# A minibinder for a single-stranded DNA-binding protein

The target was the single-stranded DNA-binding protein of Parabacteroides merdae.

Target sequence: MSTIKGFVQNERIEIRENNGRSVCNFDICVSEGAQYKDTEGNYKPRTGWRALFVKVEMWGQKDKVQPMVEKLKKGSLVAVTGDLGMKSHEYNGQTYTNVSMMAYKVEPLVKG

Starting binder: MPEDQNFDGFSLEQLAVMLGMVEQLREIIRRHSNLTPEERRSLERHLNRIRRRIRRAMQRKQQ

Folding the sequences together gives this model.
């Protein structure tokens, strides 16, 4: 199990019901910090800035999933703890591959 | 599917992409300032495990 931190990308996060369990799916952007502080104290874009999108899926009872989702919005900084993996999906006949997290804990963080 | 990280179901092309994404994520977390040393170490161990499983799956498909 591992923790990864990133910014929520979704404007809305829908909760789906399946056999008495709730599930939500959202994406986070994991980046290396897109700025540096120059010698004059000004923040500048970091050359070579990189980002990776991670697909998060969290299952649970509605009592746990819904309050967590209600705390999240686009731009929320979160810590996601769970099982890191890889996923593929198809869109318009094209196969796309992403890093994934099967989360059992999602915690909003104060950006700092 | 939480315990079902089976890479044998992917093509060699998909596995190669996944391997590249693992290395990209490793580079990002190496420079990521928001992780504690313990968090970074745990994530790197997890990435190493995924990399090994991907490489084993690629080897099996080349048989």
């Amino acid at each position: 199990m591992s923790t990864i931190k990133g910014f929520v990308q979704n404007e809305r996060i829908e909760i789906r019901e399946n056999n008495g369990r709730s599930v939500c799916n959202f994406d986070i952007c994991v980046s290396e910090g897109a700025q540096y502080k120059d010698t004059e104290g000004n923040y500048k874009p970091r050359t070579g800035w990189r980002a990776l999108f991670v697909k998060v899926e969290m299952w649970g009872q509605k009592d746990k999933v819904q309050p967590m989702v209600e705390k999240l919005k686009k731009g929320s900084l979160v810590a996601v703890t769970g099982d890191l993996g890889m996923k593929s999906h198809e869109y318009n006949g094209q196969t796309y591959t992403n890093v994934s997290m099967m989360a059992y804990k999602v915690e909003p963080l104060v950006k700092g | 599917m939480p315990e079902d990280q089976n890479f044998d179901g992917f093509s060699l092309e998909q596995l190669a992409v996944m391997l590249g994404m693992v290395e990209q994520l490793r580079e990002i977390i190496r420079r990521h300032s928001n992780l504690t040393p313990e968090e970074r170490r745990s994530l790197e161990r997890h990435l190493n495990r995924i990399r090994r499983r991907i490489r084993r799956a690629m080897q099996r498909k080349q048989q």

All structures and binding outcomes here were computed predictions, with no experimental measurements behind them.

## The binder's two helices

Round 1 tried H46→F in the binder's second helix. The starting design had no reliable docked position, so H46 had no known partners. With the change, the binder was predicted to bind more loosely. It still could not be placed with confidence, leaving no contacts to explain the result, and the starting design remained the incumbent.

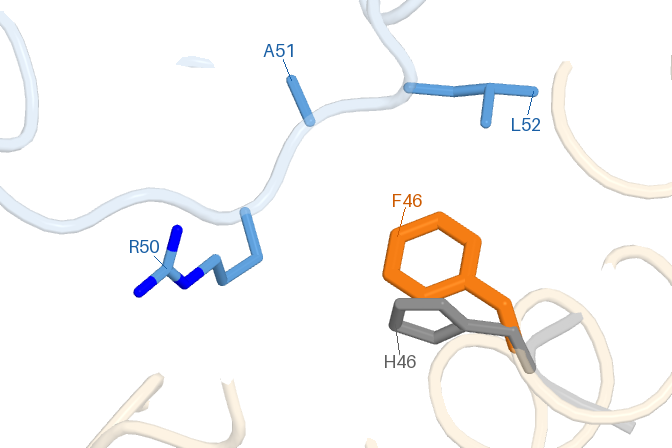
H46→F near target R50, A51 and L52, with the old binder overlaid on the new pose; in all close-ups the old side chain is gray, the new one orange and target residues blue. Dashes in these pictures mark polar contacts in a single prediction; only those that persist from model to model count as bonds in the text.

Round 2 combined V17→L and R31→E in the first helix, again with no known contacts for the old residues. Predicted binding was improved, and both changes were carried forward. The binder now had a defined pose: L17 grazed target T97, while E31 lay against target E32 and formed a salt bridge with target R46. Reversing the charge near that arginine may have helped, but neither change was tested alone.

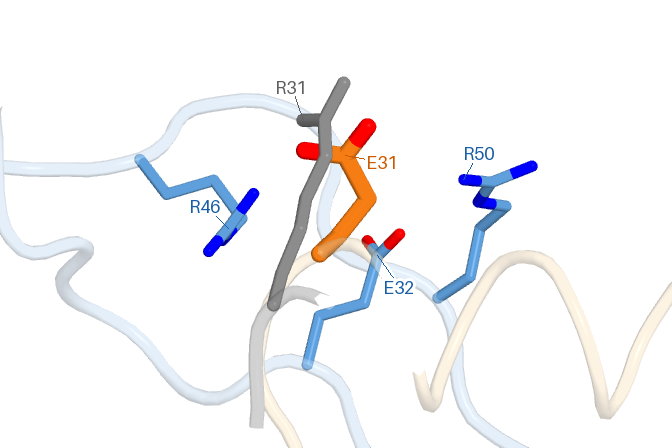
R31→E with target E32, R46 and R50.

Round 3 made I28→D in the first helix, where the isoleucine had rested on target V30, S31, E32, R50, A51 and L52. This variant was one to drop, with far worse predicted binding. No dependable pose remained. A carboxylate is costly to bury against valine and leucine, and target E32 may have repelled it as well.

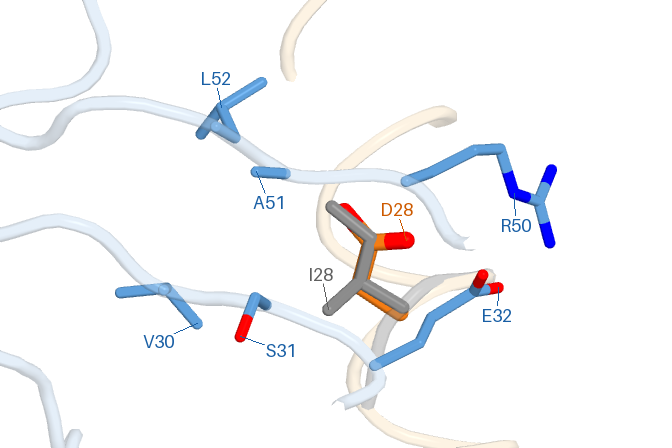
I28→D overlaid on the earlier pose, with target V30, S31, E32, R50, A51 and L52.

Round 4 tried L25→F, a turn earlier in that helix, where the leucine touched target I4, L52 and V99. The predicted binding outlook was positive, and the variant became the incumbent. F25 kept those partners and also reached target V30 and V54, suggesting a hydrophobic pocket that leucine had underfilled. Binder Q14, V22 and L43 gained packing on target S88, M86 and L84 respectively, while binder M21, Q24 and I28 gave up some contacts.

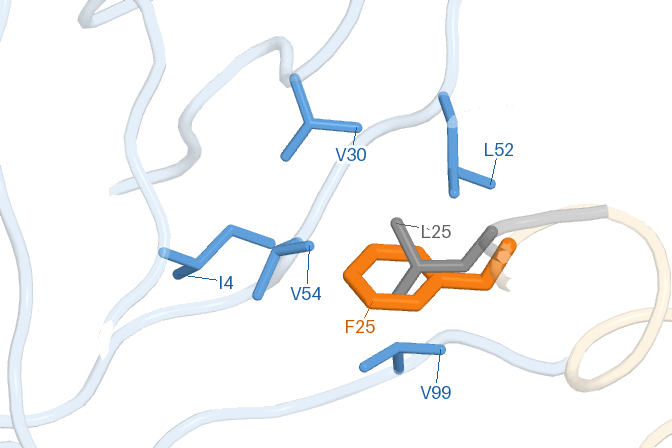
L25→F among target I4, V30, L52, V54 and V99.

## The connecting loop and the flanking helices

Round 5 paired V22→W in the first helix with H32→N in the loop after it. V22 had touched target M86; H32 had hydrogen-bonded to the backbone of target V30 and leaned on target S31 and E32. The pair was predicted to loosen binding and was set aside. W22 spread across target L84, G85, M86 and V99, and N32 bonded to the backbone of target K5 and V30. However, the histidine's packing was gone, and binder F10 and Q14 lost hold of target S88. The bulky indole may have shifted the helix, though either change could have been responsible.

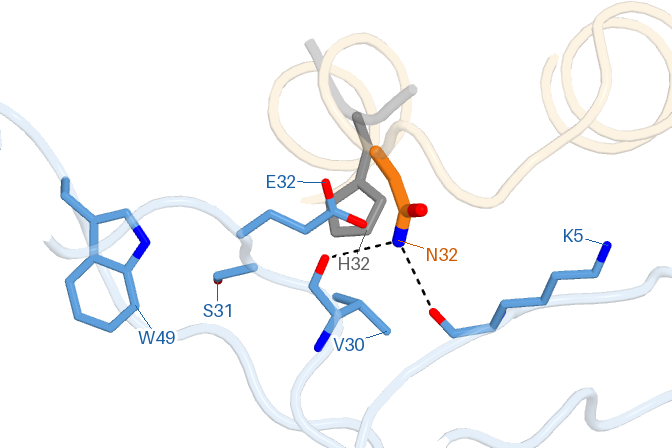
H32→N with target K5, V30, S31, E32 and W49.

Round 6 combined S33→V in the loop with E39→L in the second helix. S33 had only brushed target E32, whereas E39 packed against target T3 and made a salt bridge with target K5. Predicted binding was severely impaired, and the incumbent stayed. The variant had no trustworthy pose. Leucine cannot pair with a lysine's charge, which made the lost salt bridge the likelier cause, although the valine could not be cleared.

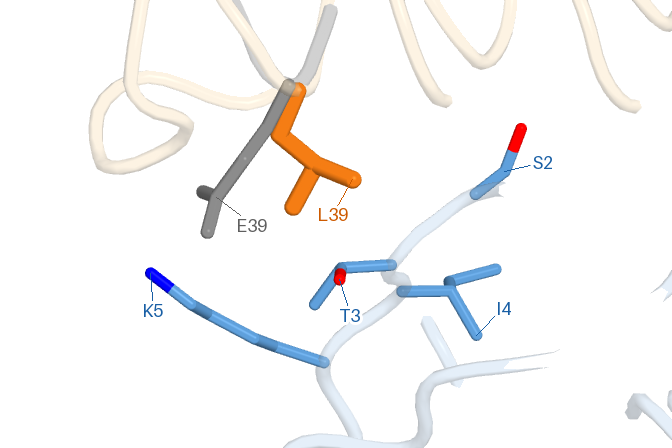
E39→L overlaid on the earlier pose, with target S2, T3, I4 and K5.

Round 7 brought back H46→F, together with E3→D near the binder's N-terminus. E3 had no lasting target contact, but H46 now hydrogen-bonded to target S2 and rested on target L84. The variant was discarded, its predicted binding far worse. Again the pose became uncertain. Phenylalanine lacks the ring nitrogens needed for that hydrogen bond, and its poorer showing alone in round 1 also pointed toward position 46, without ruling out a contribution from D3.

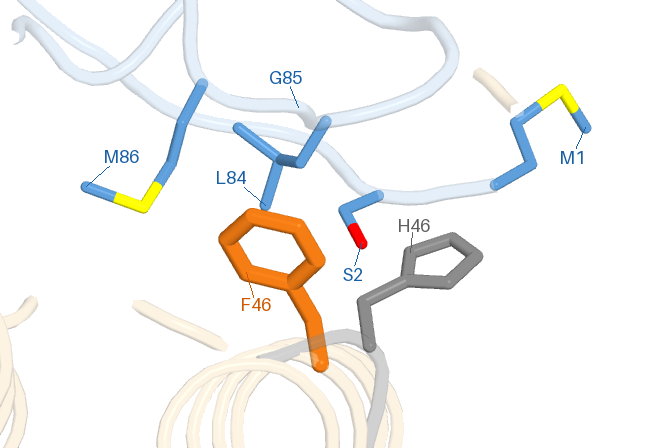
H46→F with target M1, S2, L84, G85 and M86.

Round 8 made F10→Y in the binder's N-terminal segment and M21→A in the first helix. F10 had lain on target S88, and M21 on target L52, M86 and N98. The computed binding outlook was negative, so neither was kept. Y10 retained its partner, but A21 only skimmed target M86, T97 and V99. Binder L17 gained a backbone hydrogen bond to target T97, and binder Q14 stopped packing on target S88. Shortening the methionine probably left a gap, though the tyrosine's effect was not separated.

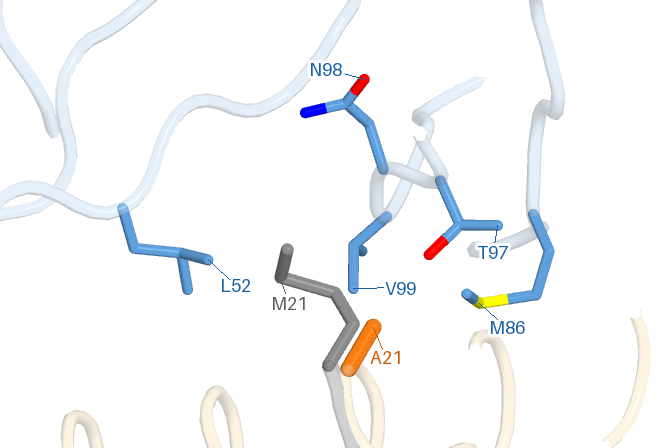
M21→A with target L52, M86, T97, N98 and V99.

Round 9 tried Q24→R in the first helix, where the glutamine made only glancing contact with target R50. The binder was predicted to bind far more loosely, and the change was rejected. It could no longer be docked reliably. A longer, positively charged side chain beside a target arginine plausibly brought both repulsion and crowding.

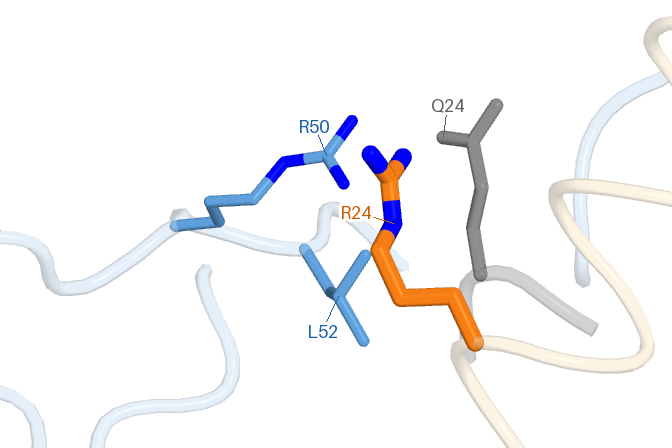
Q24→R with target R50 and L52.

Round 10 changed two neighbours in the connecting loop, S33→T and N34→L. S33 had grazed target E32; N34 packed on that glutamate and hydrogen-bonded through its backbone to target K5. Predicted binding was greatly improved, making this the new incumbent. T33 remained peripheral, while L34 kept the asparagine's contacts and reached target L77. Binder H32 now packed on target K5 and bonded to its backbone, and binder I28 regained target S31, although binder Q14 lost packing on target S88. The new hydrophobic contact and a better-seated loop offered a likely explanation, but the credit belonged to the pair.

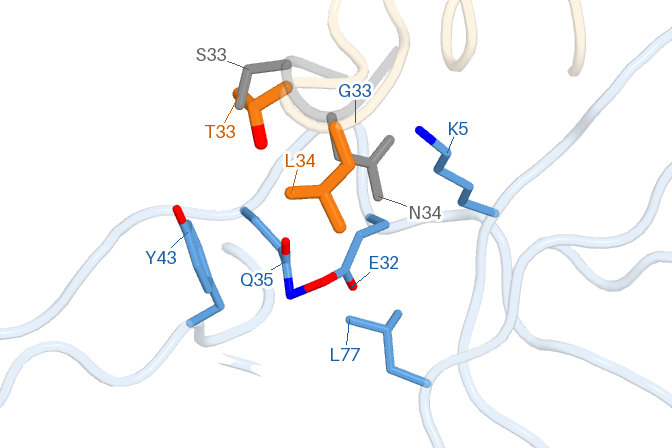
S33→T and N34→L with target K5, E32, G33, Q35, Y43 and L77.

## Along the target's strands and neighbouring loop

Round 11 tried P2→M at the binder's N-terminus, where the proline just reached target D83. The variant brought no predicted gain or loss in binding, and the incumbent was retained. M2 found no steady partner, suggesting that this position lay outside the working interface.

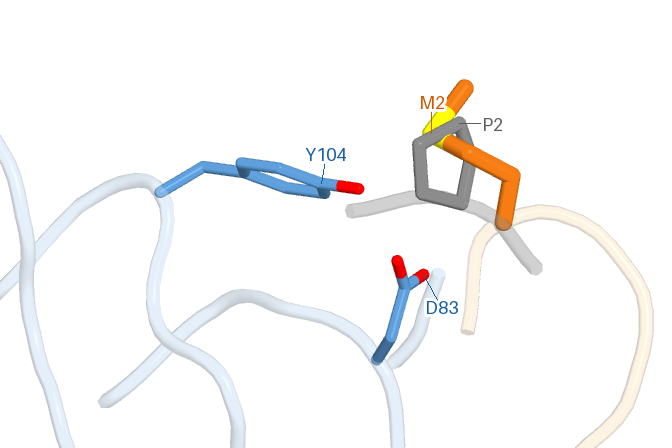
P2→M with target D83 and Y104.

Round 12 made L17→Q in the first helix, where the leucine now lay across target T95 and T97. The predicted binding outlook was neutral, and leucine stayed. Q17 covered the same threonines, and binder Q14 also reached target T95. Threonine offers both a methyl and a hydroxyl, which may be why this surface accepted either a greasy or a polar neighbour.

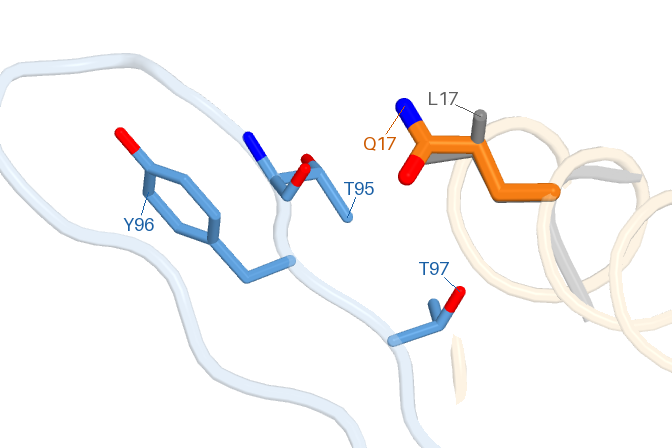
L17→Q with target T95, Y96 and T97.

Round 13 tried M18→I next door, replacing a methionine that touched target M86 and T97. The binder was predicted to hold the target much more loosely, so methionine was kept. I18 touched only target T97. Binder M21 traded target L52 for T97, binder L17 left target T95, and binder Q14 lost its hydrogen bond to target S88. The shorter, β-branched isoleucine apparently could not reach target M86 and unsettled this stretch of helix.

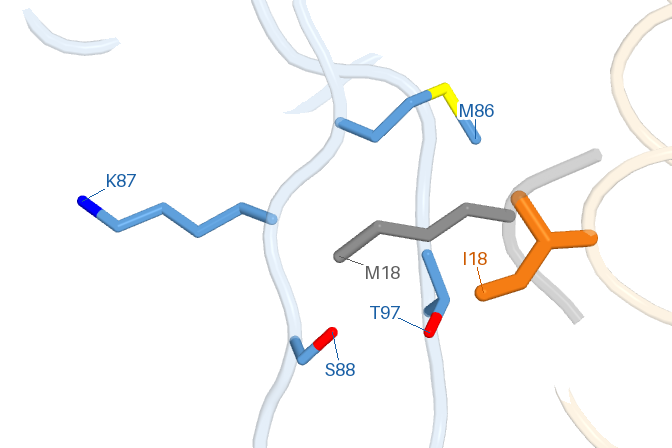
M18→I with target M86, K87, S88 and T97.

Round 14 made L35→F in the connecting loop, where the leucine sat on target I4 and K5. Predicted binding was impaired, and the change was not adopted. F35 touched the same residues, but binder H32 left target K5 for a hydrogen bond to the backbone of target V30, and binder I28 lost target S31. The ring seemed to displace the loop without finding any new partner.

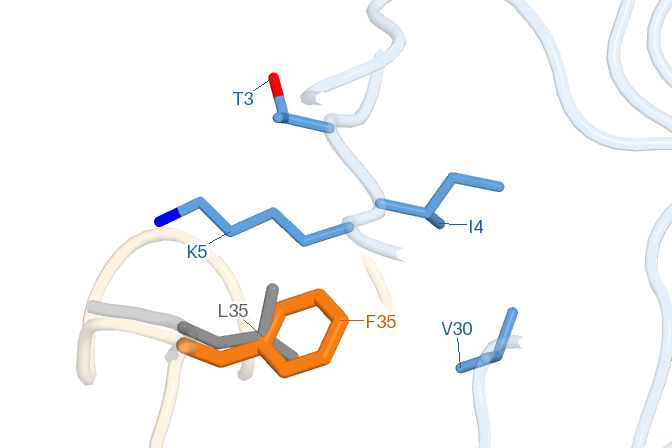
L35→F with target T3, I4, K5 and V30.

Round 15 tried Q24→G in the first helix; in this incumbent, the glutamine hydrogen-bonded to target R50. The variant was dropped for weaker predicted binding. G24 scarcely met target L52, and binder F25 lost its packing there, although binder M21 gained target V99. Glycine removed the hydrogen bond and may also have destabilized the helix. Together with round 9, this suggested that the site suited a neutral side chain able to accept a hydrogen bond from arginine.

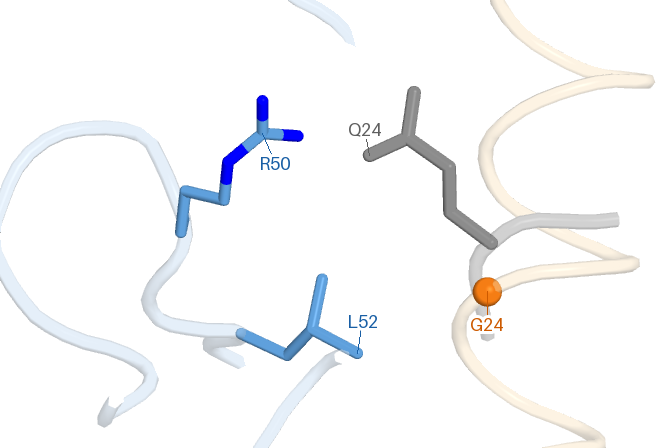
Q24→G with target R50 and L52.

Round 16 made Q14→L in the first helix, replacing a glutamine that hydrogen-bonded to target S88. The computed binding outlook was strongly negative, and the incumbent stood. L14 packed on target S88, T95 and T97, and binder Q24 gained target L52. Meanwhile binder F7, F10 and L17 lost target M86, S88 and T95 respectively. The hydrogen bond had probably helped align this end of the binder in a way that nonpolar packing could not.

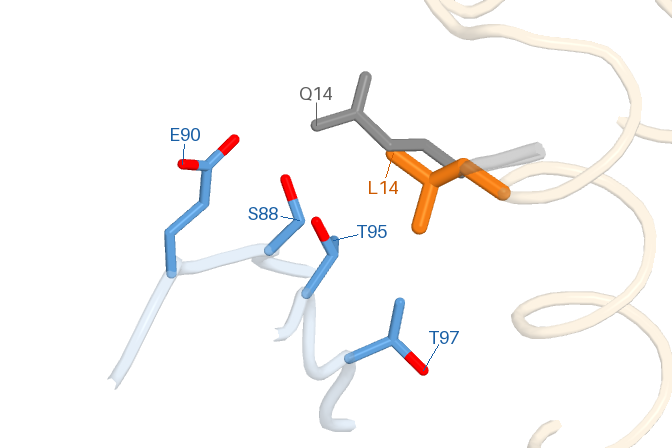
Q14→L with target S88, E90, T95 and T97.

## What the target wants from a binder

The best design came from round 10 and carried V17→L, L25→F, R31→E, S33→T and N34→L. It had a confidently modelled interface and was predicted to bind far better than the starting design.

Final binder: MPEDQNFDGFSLEQLALMLGMVEQFREIIREHTLLTPEERRSLERHLNRIRRRIRRAMQRKQQ

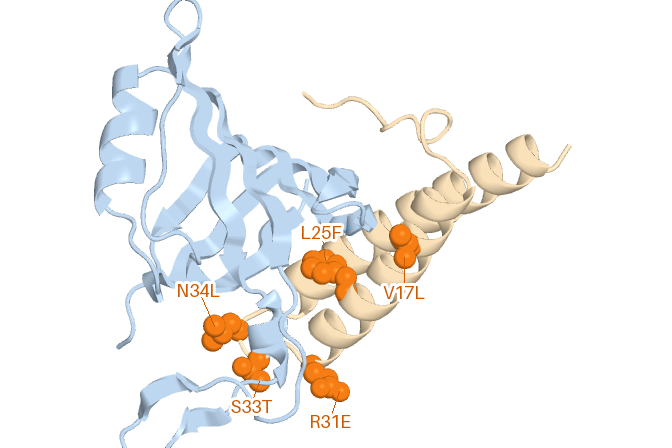
The whole final complex, with the target pale blue, the binder pale orange and side chains that differ from the start as orange spheres.

The predictions favored a hydrophobic face on the binder's first helix: an aromatic ring at 25 in the pocket of target I4, V30, L52, V54 and V99, a nonpolar residue at 28, and long, flexible methionines at 18 and probably 21 against target M86. In the loop they favored leucine at 35 and the T33/L34 pair, with L34 reaching target L77. Binder L43, L47 and I50 covered target L84, though they were never varied.

Around that core, the models favored specific polar partners: binder Q14 for target S88, Q24 for target R50 and, less certainly, H32 and E39 for target K5 and H46 for target S2. Binder positions 2 and 17 tolerated the substitutions tried. E31 had no steady contact in the final model, so its early salt bridge was not an established requirement.

The predictions argued against a carboxylate at binder position 28, arginine or glycine at 24, isoleucine at 18, an aromatic ring at 35 or 46, and trading the hydrogen bond at 14 for hydrophobic contact. They favored extra bulk where the target had room for it and the neighbouring polar contacts survived.